The target is a CheW-like domain-containing protein from Oscillatoriales.

Target sequence: MGNGEWGMGNWELGMGNWELQFNNLTMNKFLSFSLTPEVEAMLPSQQLATILSLDPTTIVPIPDMPAAVVGVSLWQGQVLWLVDLAYLLGFEPLLTPEYHQSKRSVLRVTSPGKTLGLLVHQVGQLMRFKTQQIQPPTTMITSTTGQYIKGTVRNYQDETLLIVDVEAILEGFE

Starting minibinder sequence: EEYRERFEGFSLKRLEQLERIIKAMLEYYGEKAKKGNGKNAKSEKKFLKRLRKAYEFYKELREEKEAREEKAE

Modelled complex:
């Protein structure tokens, strides 16, 4: 989110009309993707740095990490930590022995000073939704899943897409 | 533990590959930690500690698998 890098002039000028500017800025852009063949999700496109394809055999698993942390791989000469996003959210893990030899899609997400690779089933499309189309997560979402979901949207086929809270995931990783 | 069982099915070739990758990471981040300015020194040392543990873990698995394959000849 780089809000702190916006100038002092915007901060001072917007004090009285700041909420109106957020309403105009709440046309929300997402990248959609599937977590499992049955579950679709989205994340804010502004937090997506790169989509890459990764051979799971090149991931180095690190012992004594949370179960959803698959390990690390080298990307552009730097370490990229990798999380099985479906598993983190309480669904069946994406990485099973059956997928051992298949390349996997990775969503590299960022915030200031933090980066993480999220393994997903299949990358989707860029989508736009107005804030009024976003619903709060239901009470049926478990506490594990709910801490990383900040909303839902229904698509044109009346399917629910989960909006992933990338900031919460990045903050929980440390 | 559960993570150890997960890794015992790895082939000898993959264990050797993982060991090589971790060794390269240790060299790179070991040099980086020596040049550290102290601002991120704690997190870098913590990561190096995890890498050293991973290196020893995979080295042990490789040696165990080599021993089993030699006895199976």
């Amino acid at each position: 989110m780089g809000n702190g890098e916006w100038g002092m002039g915007n901060w001072e000028l917007g004090m009285g009309n700041w909420e109106l500017q957020f309403n105009n800025l709440t046309m929300n852009k997402f990248l959609s993707f599937s977590l499992t063949p049955e579950v679709e999700a989205m994340l804010p496109s502004q937090q997506l740095a790169t989509i890459l394809s990764l051979d799971p055999t090149t991931i180095v698993p690190i012992p004594d990490m949370p179960a959803a942390v698959v390990g690390v791989s080298l990307w552009q000469g730097q370490v990229l930590w990798l999380v099985d996003l479906a598993y983190l959210l309480g669904f069946e893990p994406l990485l099973t022995p059956e997928y051992h030899q298949s390349k996997r899609s990775v969503l590299r997400v960022t915030s200031p000073g933090k980066t993480l690779g999220l393994l997903v089933h299949q990358v989707g499309q860029l989508m736009r939704f107005k804030t009024q189309q976003i619903q709060p997560p239901t009470t049926m979402i478990t506490s594990t899943t709910g801490q990383y979901i900040k909303g839902t949207v229904r698509n044109y086929q009346d399917e629910t897409l989960l909006i992933v809270d990338v900031e919460a995931i990045l903050e929980g990783f440390e | 533990e559960e993570y150890r069982e997960r890794f015992e099915g790895f082939s000898l070739k993959r264990l050797e590959q993982l060991e090589r990758i971790i060794k390269a990471m240790l060299e790179y981040y070991g040099e980086k930690a020596k040049k550290g300015n102290g601002k991120n020194a704690k997190s870098e040392k913590k990561f190096l500690k995890r890498l050293r543990k991973a290196y020893e873990f995979y080295k042990e698995l490789r040696e165990e698998k080599e021993a089993r394959e030699e006895k199976a000849e």

Every structure and every effect on binding described here was predicted by computer rather than measured.

## Design 1: Y3K, R14K, Y58H

In the starting binder, the first baseline, Tyr3 and Tyr58 hydrogen-bonded to the target backbone at Met65 and Pro61 respectively, while Arg14 rested on target Thr57. Applied together, the substitutions were predicted to be highly detrimental to binding. The binder could not be placed reliably. Losing both tyrosine rings and their hydroxyls was a plausible cause.

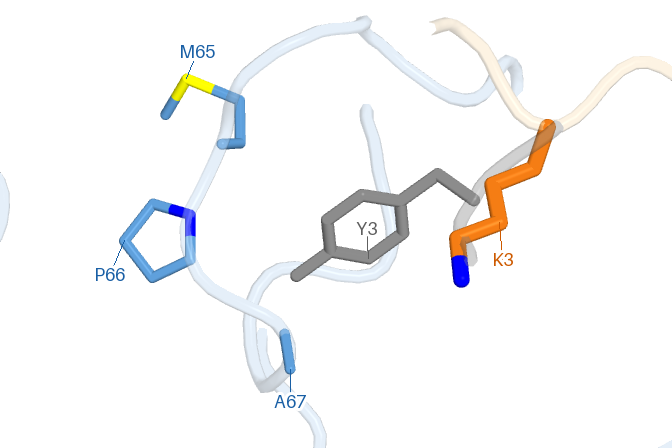
Y3K near target Met65, Pro66 and Ala67, with the old side chain in gray, the new one in orange and target residues in blue. Only one of the repeated predictions is pictured each time, with dashes for its possible hydrogen bonds; a bond that most other predictions lack is treated as absent in the text.

## Design 2: I22Y, M25L, Y29F

Along the binder's second helix, Ile22 touched target Val60, Met25 lay against target Val72 and Leu74, and Tyr29 hydrogen-bonded to the backbone of target Val79. This variant's predicted affinity was lower than the baseline's. Its position on the target was uncertain, but phenylalanine cannot make tyrosine's side-chain hydrogen bond, and a ring at binder position 22 may have fitted poorly.

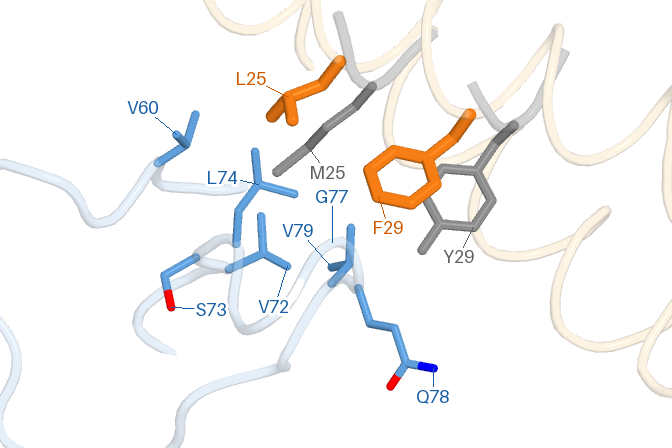
Y29F and M25L with target residues including Val72, Leu74 and Val79.

## Design 3: Q17K, Y28Q

On the same helix, Gln17 only grazed target Thr57, and Tyr28 brushed target Gly77. The computed verdict was that the pair left binding about unchanged, so it was not kept. Binder Lys17 stayed at the fringe, while Gln28 hydrogen-bonded to the backbone of target Gly77. Binder Tyr3 lost its bond to target Met65, perhaps offsetting that gain.

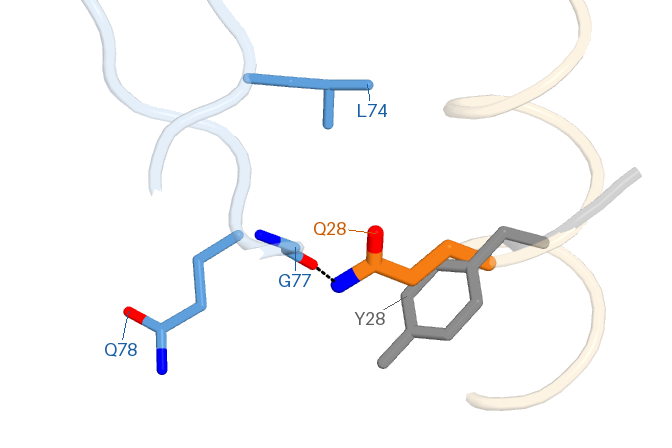
Y28Q beside target Leu74, Gly77 and Gln78.

## Design 4: Y3F, R14Y, L18E

Binder Tyr3, in the first helix, touched target Met65 and Ala67. In the second, Arg14 met target Thr57 and Leu18 covered target Val60 and Pro61. With these substitutions introduced, predicted affinity fell sharply. No dependable pose emerged. A charged glutamate facing nonpolar side chains was a likely liability, though the other changes may have contributed.

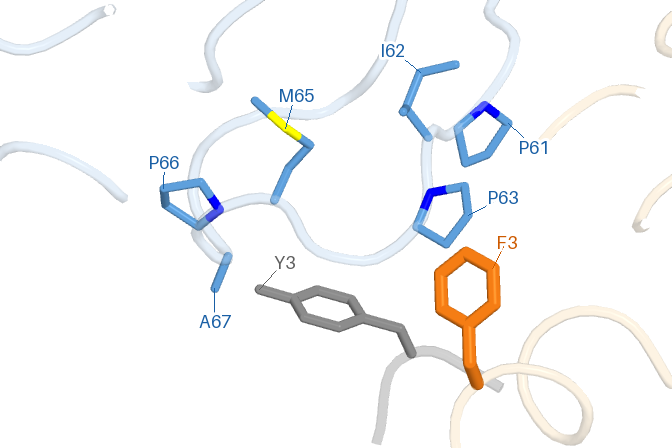
Y3F with target residues including Pro63, Met65 and Ala67.

## Design 5: R14E, F57Y

Binder Arg14 leaned on target Thr57, and Phe57, in the third helix, on target Pro63. The substitutions were predicted to be detrimental to binding. One reversed a charge and the other added a hydroxyl, but the modelled complex was too uncertain to show which mattered.

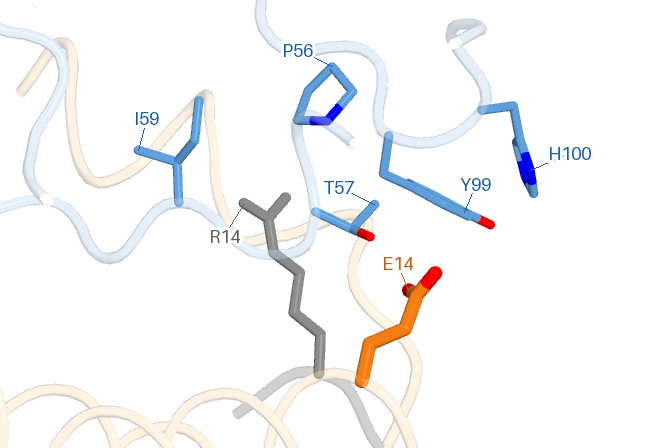
R14E near target Pro56, Thr57 and Ile59.

## Design 6: F10M, M25V

Phe10, in a binder loop, touched target Pro61, while Met25 reached target Val72 and Leu74. Predicted affinity was far higher for this variant, and it became the baseline.

The binder shifted, and Met10 made no lasting contact. Binder Val25 nestled against target Val72, Leu74 and Val79, Ile21 reached target Thr58, and Tyr28 settled on target Gln78 and Val79. The compact valine may have let the second helix seat better, although removing the loop's ring could also have allowed the move.

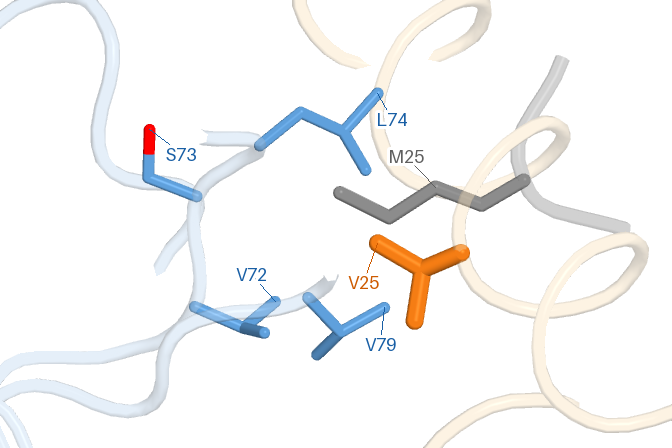
M25V with target Val72, Ser73, Leu74 and Val79.

## Design 7: M10E, I21K, V25W

Binder Met10 had no regular partner, Ile21 touched target Thr58 and Val60, and Val25 sat on target Val72, Leu74 and Val79. The prediction was that this trio greatly weakened binding. In a shifted pose, binder Lys21 lost target Thr58, Trp25 traded target Val79 for Val60, and Tyr28 left target Gln78 and Val79. The bulky tryptophan may have levered that end of the helix away.

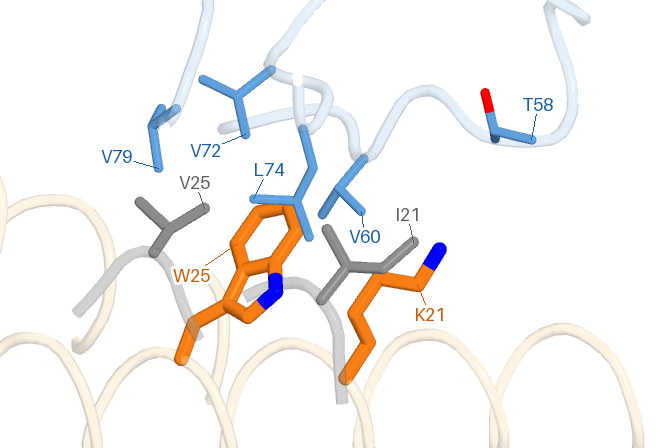
V25W and I21K with target Thr58, Val60, Val72, Leu74 and Val79.

## Design 8: M10Q, F47L, A54R

Binder Met10 was still free. In the third helix, Phe47 lay against target Met65, Trp81 and Phe173, and Ala54 against target Ile62. With all three replaced, modelled affinity dropped steeply. Binder Leu47 retained only target Trp81. Arg54 reached target Val60 and bonded to the backbone of target Pro61, but several second-helix contacts vanished. Lost aromatic coverage and crowding at alanine's site probably outweighed the new bond.

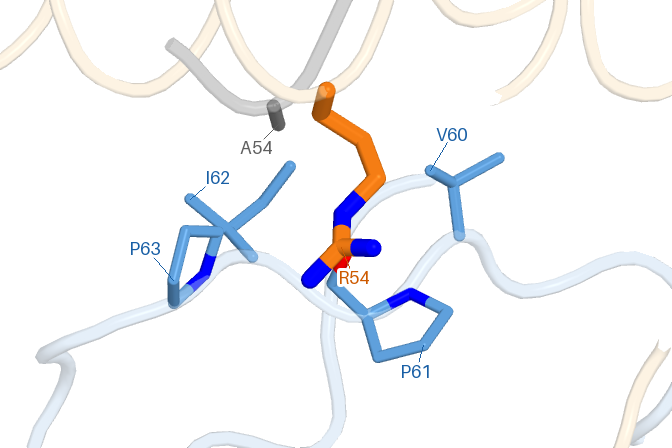
A54R with target Val60, Pro61, Ile62 and Pro63.

## Design 9: Y3W, F7Y, Y28Q

In the binder's first helix, Tyr3 now touched target Pro63 and Phe7 touched target Pro61. Binder Tyr28 lay on target Gln78 and Val79. These substitutions were predicted to benefit binding, and all were carried forward.

Binder Trp3 spread across target Pro61, Ile62 and Pro63, while Tyr7 kept its predecessor's contact. Gln28 touched target Leu74 and Val79 and hydrogen-bonded to the backbone of target Gly77. Broad aromatic rings suit prolines, so tryptophan may have helped, though its share was not isolated.

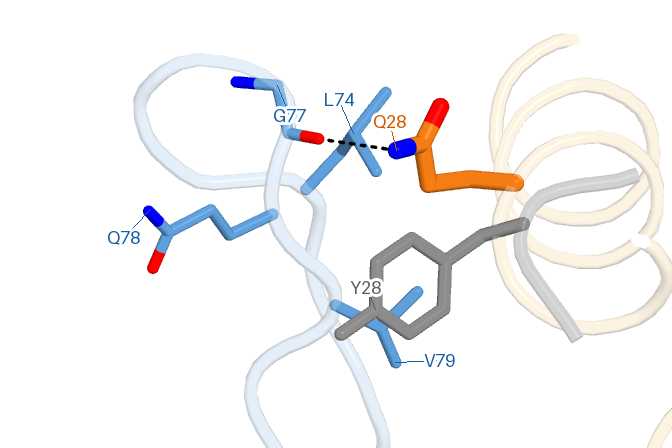
Y28Q with target Leu74, Gly77, Gln78 and Val79.

## Design 10: R14Q, I22W

Binder Arg14 now hydrogen-bonded to the backbone of target Thr57, and Ile22 touched target Val60. The variant came out below the baseline in predicted affinity. Both new residues kept those partners, but the hydrogen bond disappeared, the pose moved, and binder Phe47 lost target Phe173 and Glu174. Glutamine may have been too short, or tryptophan too large.

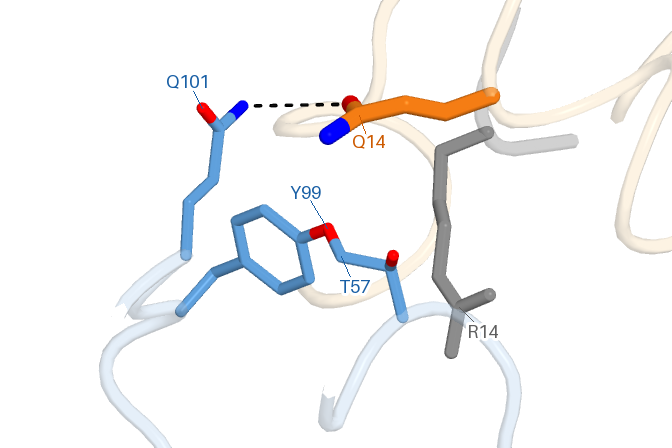
R14Q near target Thr57, Tyr99 and Gln101, with the old binder laid onto the new pose.

## Design 11: R14D, N40D

Both binder residues hydrogen-bonded to the target backbone, Arg14 at Thr57 and the third helix's Asn40 at Gly113. The expectation from modelling was that the pair weakened binding severely. Neither aspartate held a contact, and binder Arg50 lost its bond to target Asp64. Aspartate's charged side chain cannot donate a hydrogen bond to a backbone carbonyl, which may explain the lost contacts at both sites.

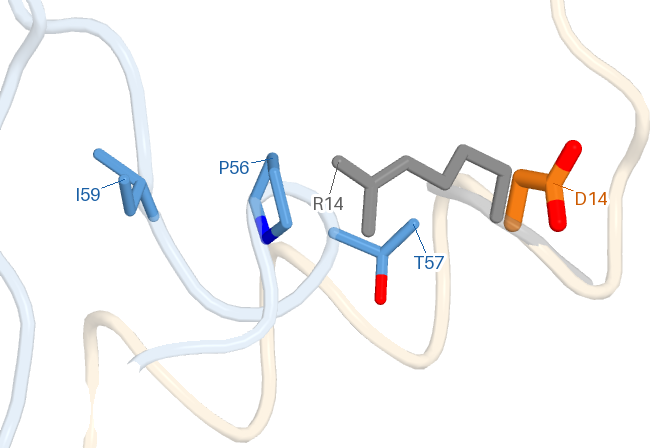
R14D near target Pro56, Thr57 and Ile59.

## Design 12: R14T, V25M

This design shortened binder Arg14, the partner of target Thr57, and restored methionine where Val25 met target Val72, Leu74 and Val79. With both in place, predicted affinity fell a long way. Binder Thr14 had no stable contact. Met25 added target Ser73, but binder Ile21 and Phe47 each lost contacts. That fitted a preference for a compact residue at position 25, although losing arginine could also account for it.

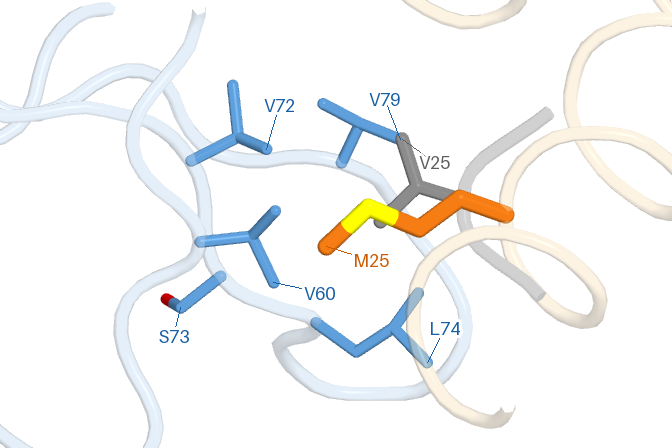
V25M with target Val60, Val72, Ser73, Leu74 and Val79.

## Design 13: Q28F, F47E, R50M

Binder Gln28 and Arg50 bonded to the target backbone at Gly77 and Asp64 respectively, while Phe47 touched target Met65, Trp81, Phe173 and Glu174. Applied to this baseline, the substitutions were predicted to harm binding. Both backbone bonds went, as expected of nonpolar replacements. Binder Glu47 hydrogen-bonded to target Trp81 but gave up the ring's other partners, apparently a poor exchange.

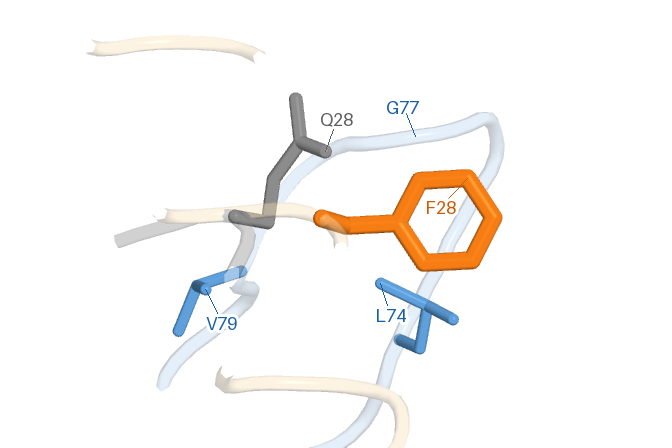
Q28F beside target Leu74, Gly77 and Val79.

## Design 14: R14D, F47I

Binder Arg14 held target Thr57, and Phe47 bridged target Met65, Trp81, Phe173 and Glu174. Computed affinity was lower than the baseline's. Binder Asp14 again found no steady partner, and Ile47 reached only target Met65 and Trp81. Being hydrophobic may not be enough at position 47 without the ring's reach, but the accompanying aspartate clouded that reading.

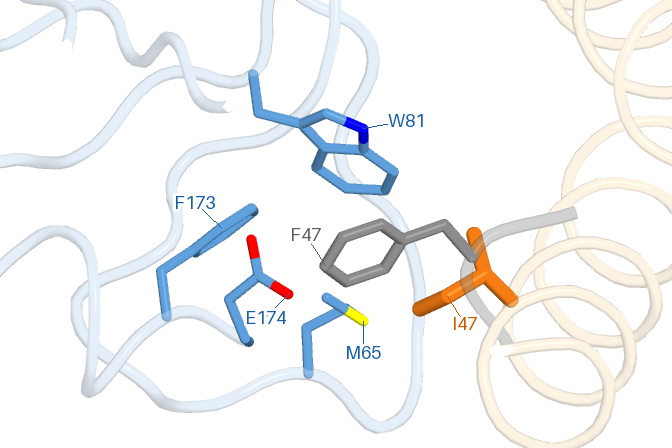
F47I with target Met65, Trp81, Phe173 and Glu174.

## Design 15: L51V, A54K

In the binder's third helix, Leu51 sat among target Ile62, Val72 and Trp81, and Ala54 also touched that isoleucine. The model's call was that this pair weakened binding greatly. Binder Val51 lost steady contact, and Lys54 bonded to the backbone of target Pro61. The pose shifted, with binder Trp3 and Tyr7 each losing a proline contact. Valine was probably too short to fill its site, and lysine too long for alanine's.

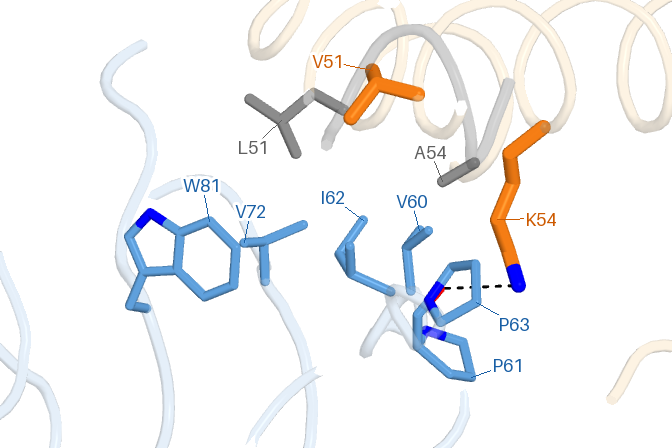
A54K and L51V with target residues including Pro61, Ile62, Val72 and Trp81.

## Design 16: L18W, L51Y

Binder Leu18 rested on target Val60, and Leu51 on target Ile62, Val72 and Trp81. With aromatic rings at both sites, predicted affinity fell. Binder Trp18 bonded to the backbone of target Thr57 while Arg14 lost that bond. Binder Tyr51 hydrogen-bonded to target Trp81 but left target Ile62 and Val72. The new polar contacts seemingly did not repay the loss of snug nonpolar packing.

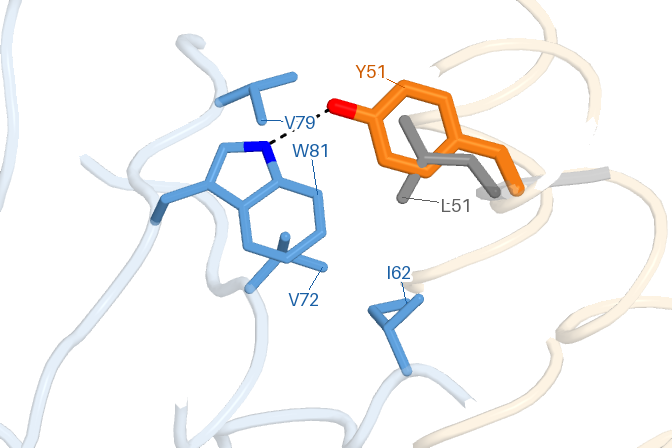
L51Y with target Ile62, Val72, Val79 and Trp81.

## Design 17: Q17K, N40D

Binder Gln17 skimmed target Thr57, and Asn40 bonded to the backbone of target Gly113. The pair was predicted to be roughly neutral for binding, and the baseline stood. Binder Lys17 hydrogen-bonded to target Thr57 and touched Thr58 beside it, while Asp40 disengaged. Either the effects cancelled or both were small, which would make R14D the likelier culprit in design 11.

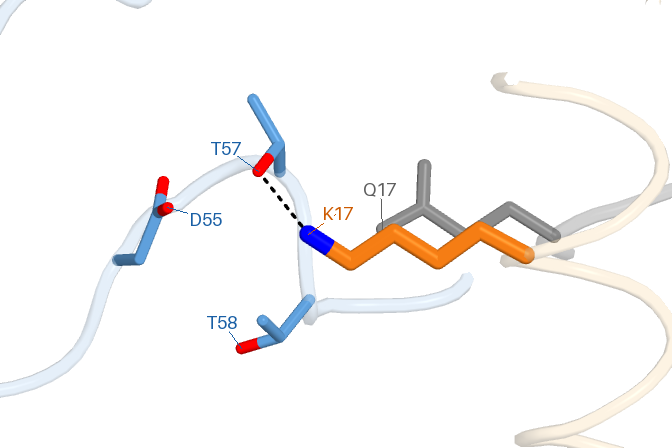
Q17K with target Asp55, Thr57 and Thr58.

## Design 18: I22L, S43R

Binder Ile22 touched target Val60, and Ser43, in the third helix, touched target Glu174. This variant had higher predicted affinity than the baseline, and both substitutions were kept. Each retained its old contact. Binder Leu22 also reached target Ile62, and Arg43 hydrogen-bonded to the backbone of target Gly113. Leucine's different branching and arginine's length may both have extended the interface with little disturbance.

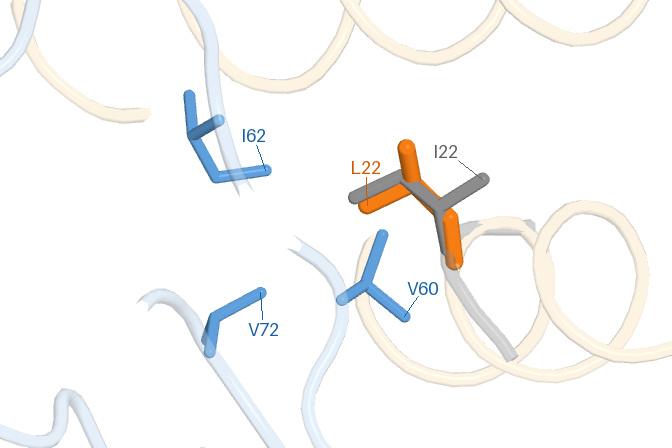
I22L with target Val60, Ile62 and Val72.

## What this target wants

Design 18 was the best overall, with a confidently modelled interface and predicted binding far better than the start's. It carried Y3W, F7Y, F10M, I22L, M25V, Y28Q and S43R.

Final sequence: EEWRERYEGMSLKRLEQLERILKAVLEQYGEKAKKGNGKNAKREKKFLKRLRKAYEFYKELREEKEAREEKAE

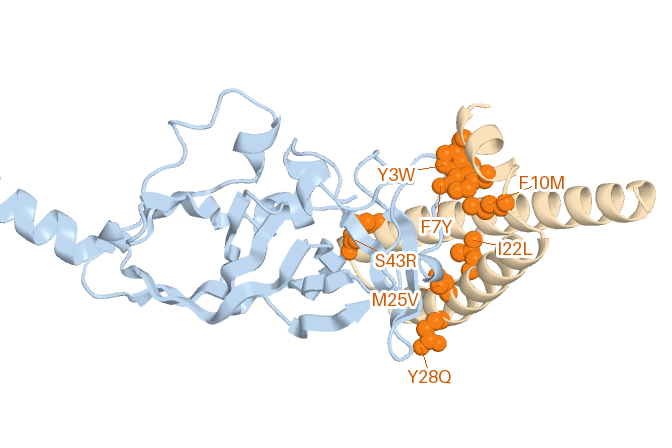
The whole final complex, with the target in pale blue, the binder in pale orange and side chains that differ from the start as orange spheres.

The predictions favored a nonpolar core of well-sized side chains. On the binder, that meant Leu18, Ile21 and Leu22 around target Val60, a compact Val25 on target Val72, Leu74 and Val79, and Tyr29 on that last valine. Binder Phe47 and Leu51 covered target Trp81, and a small Ala54 fitted against target Ile62. Aromatic binder residues at 3, 7 and 58 met the stretch from target Pro61 to Pro63.

Around that core, the predictions favored hydrogen-bond donors able to reach the target backbone: binder Arg14 to Thr57, Arg43 to Gly113, Arg50 to Asp64 and Tyr58 to Pro61.

They disfavored designs that replaced binder Arg14, Phe47 or Leu51, put large rings at 22 or 25, or placed charges at 18, 21 or 54. A new hydrogen bond generally did not rescue a design that lost core packing. Because substitutions always came in groups, these preferences are inferences from the combinations tried.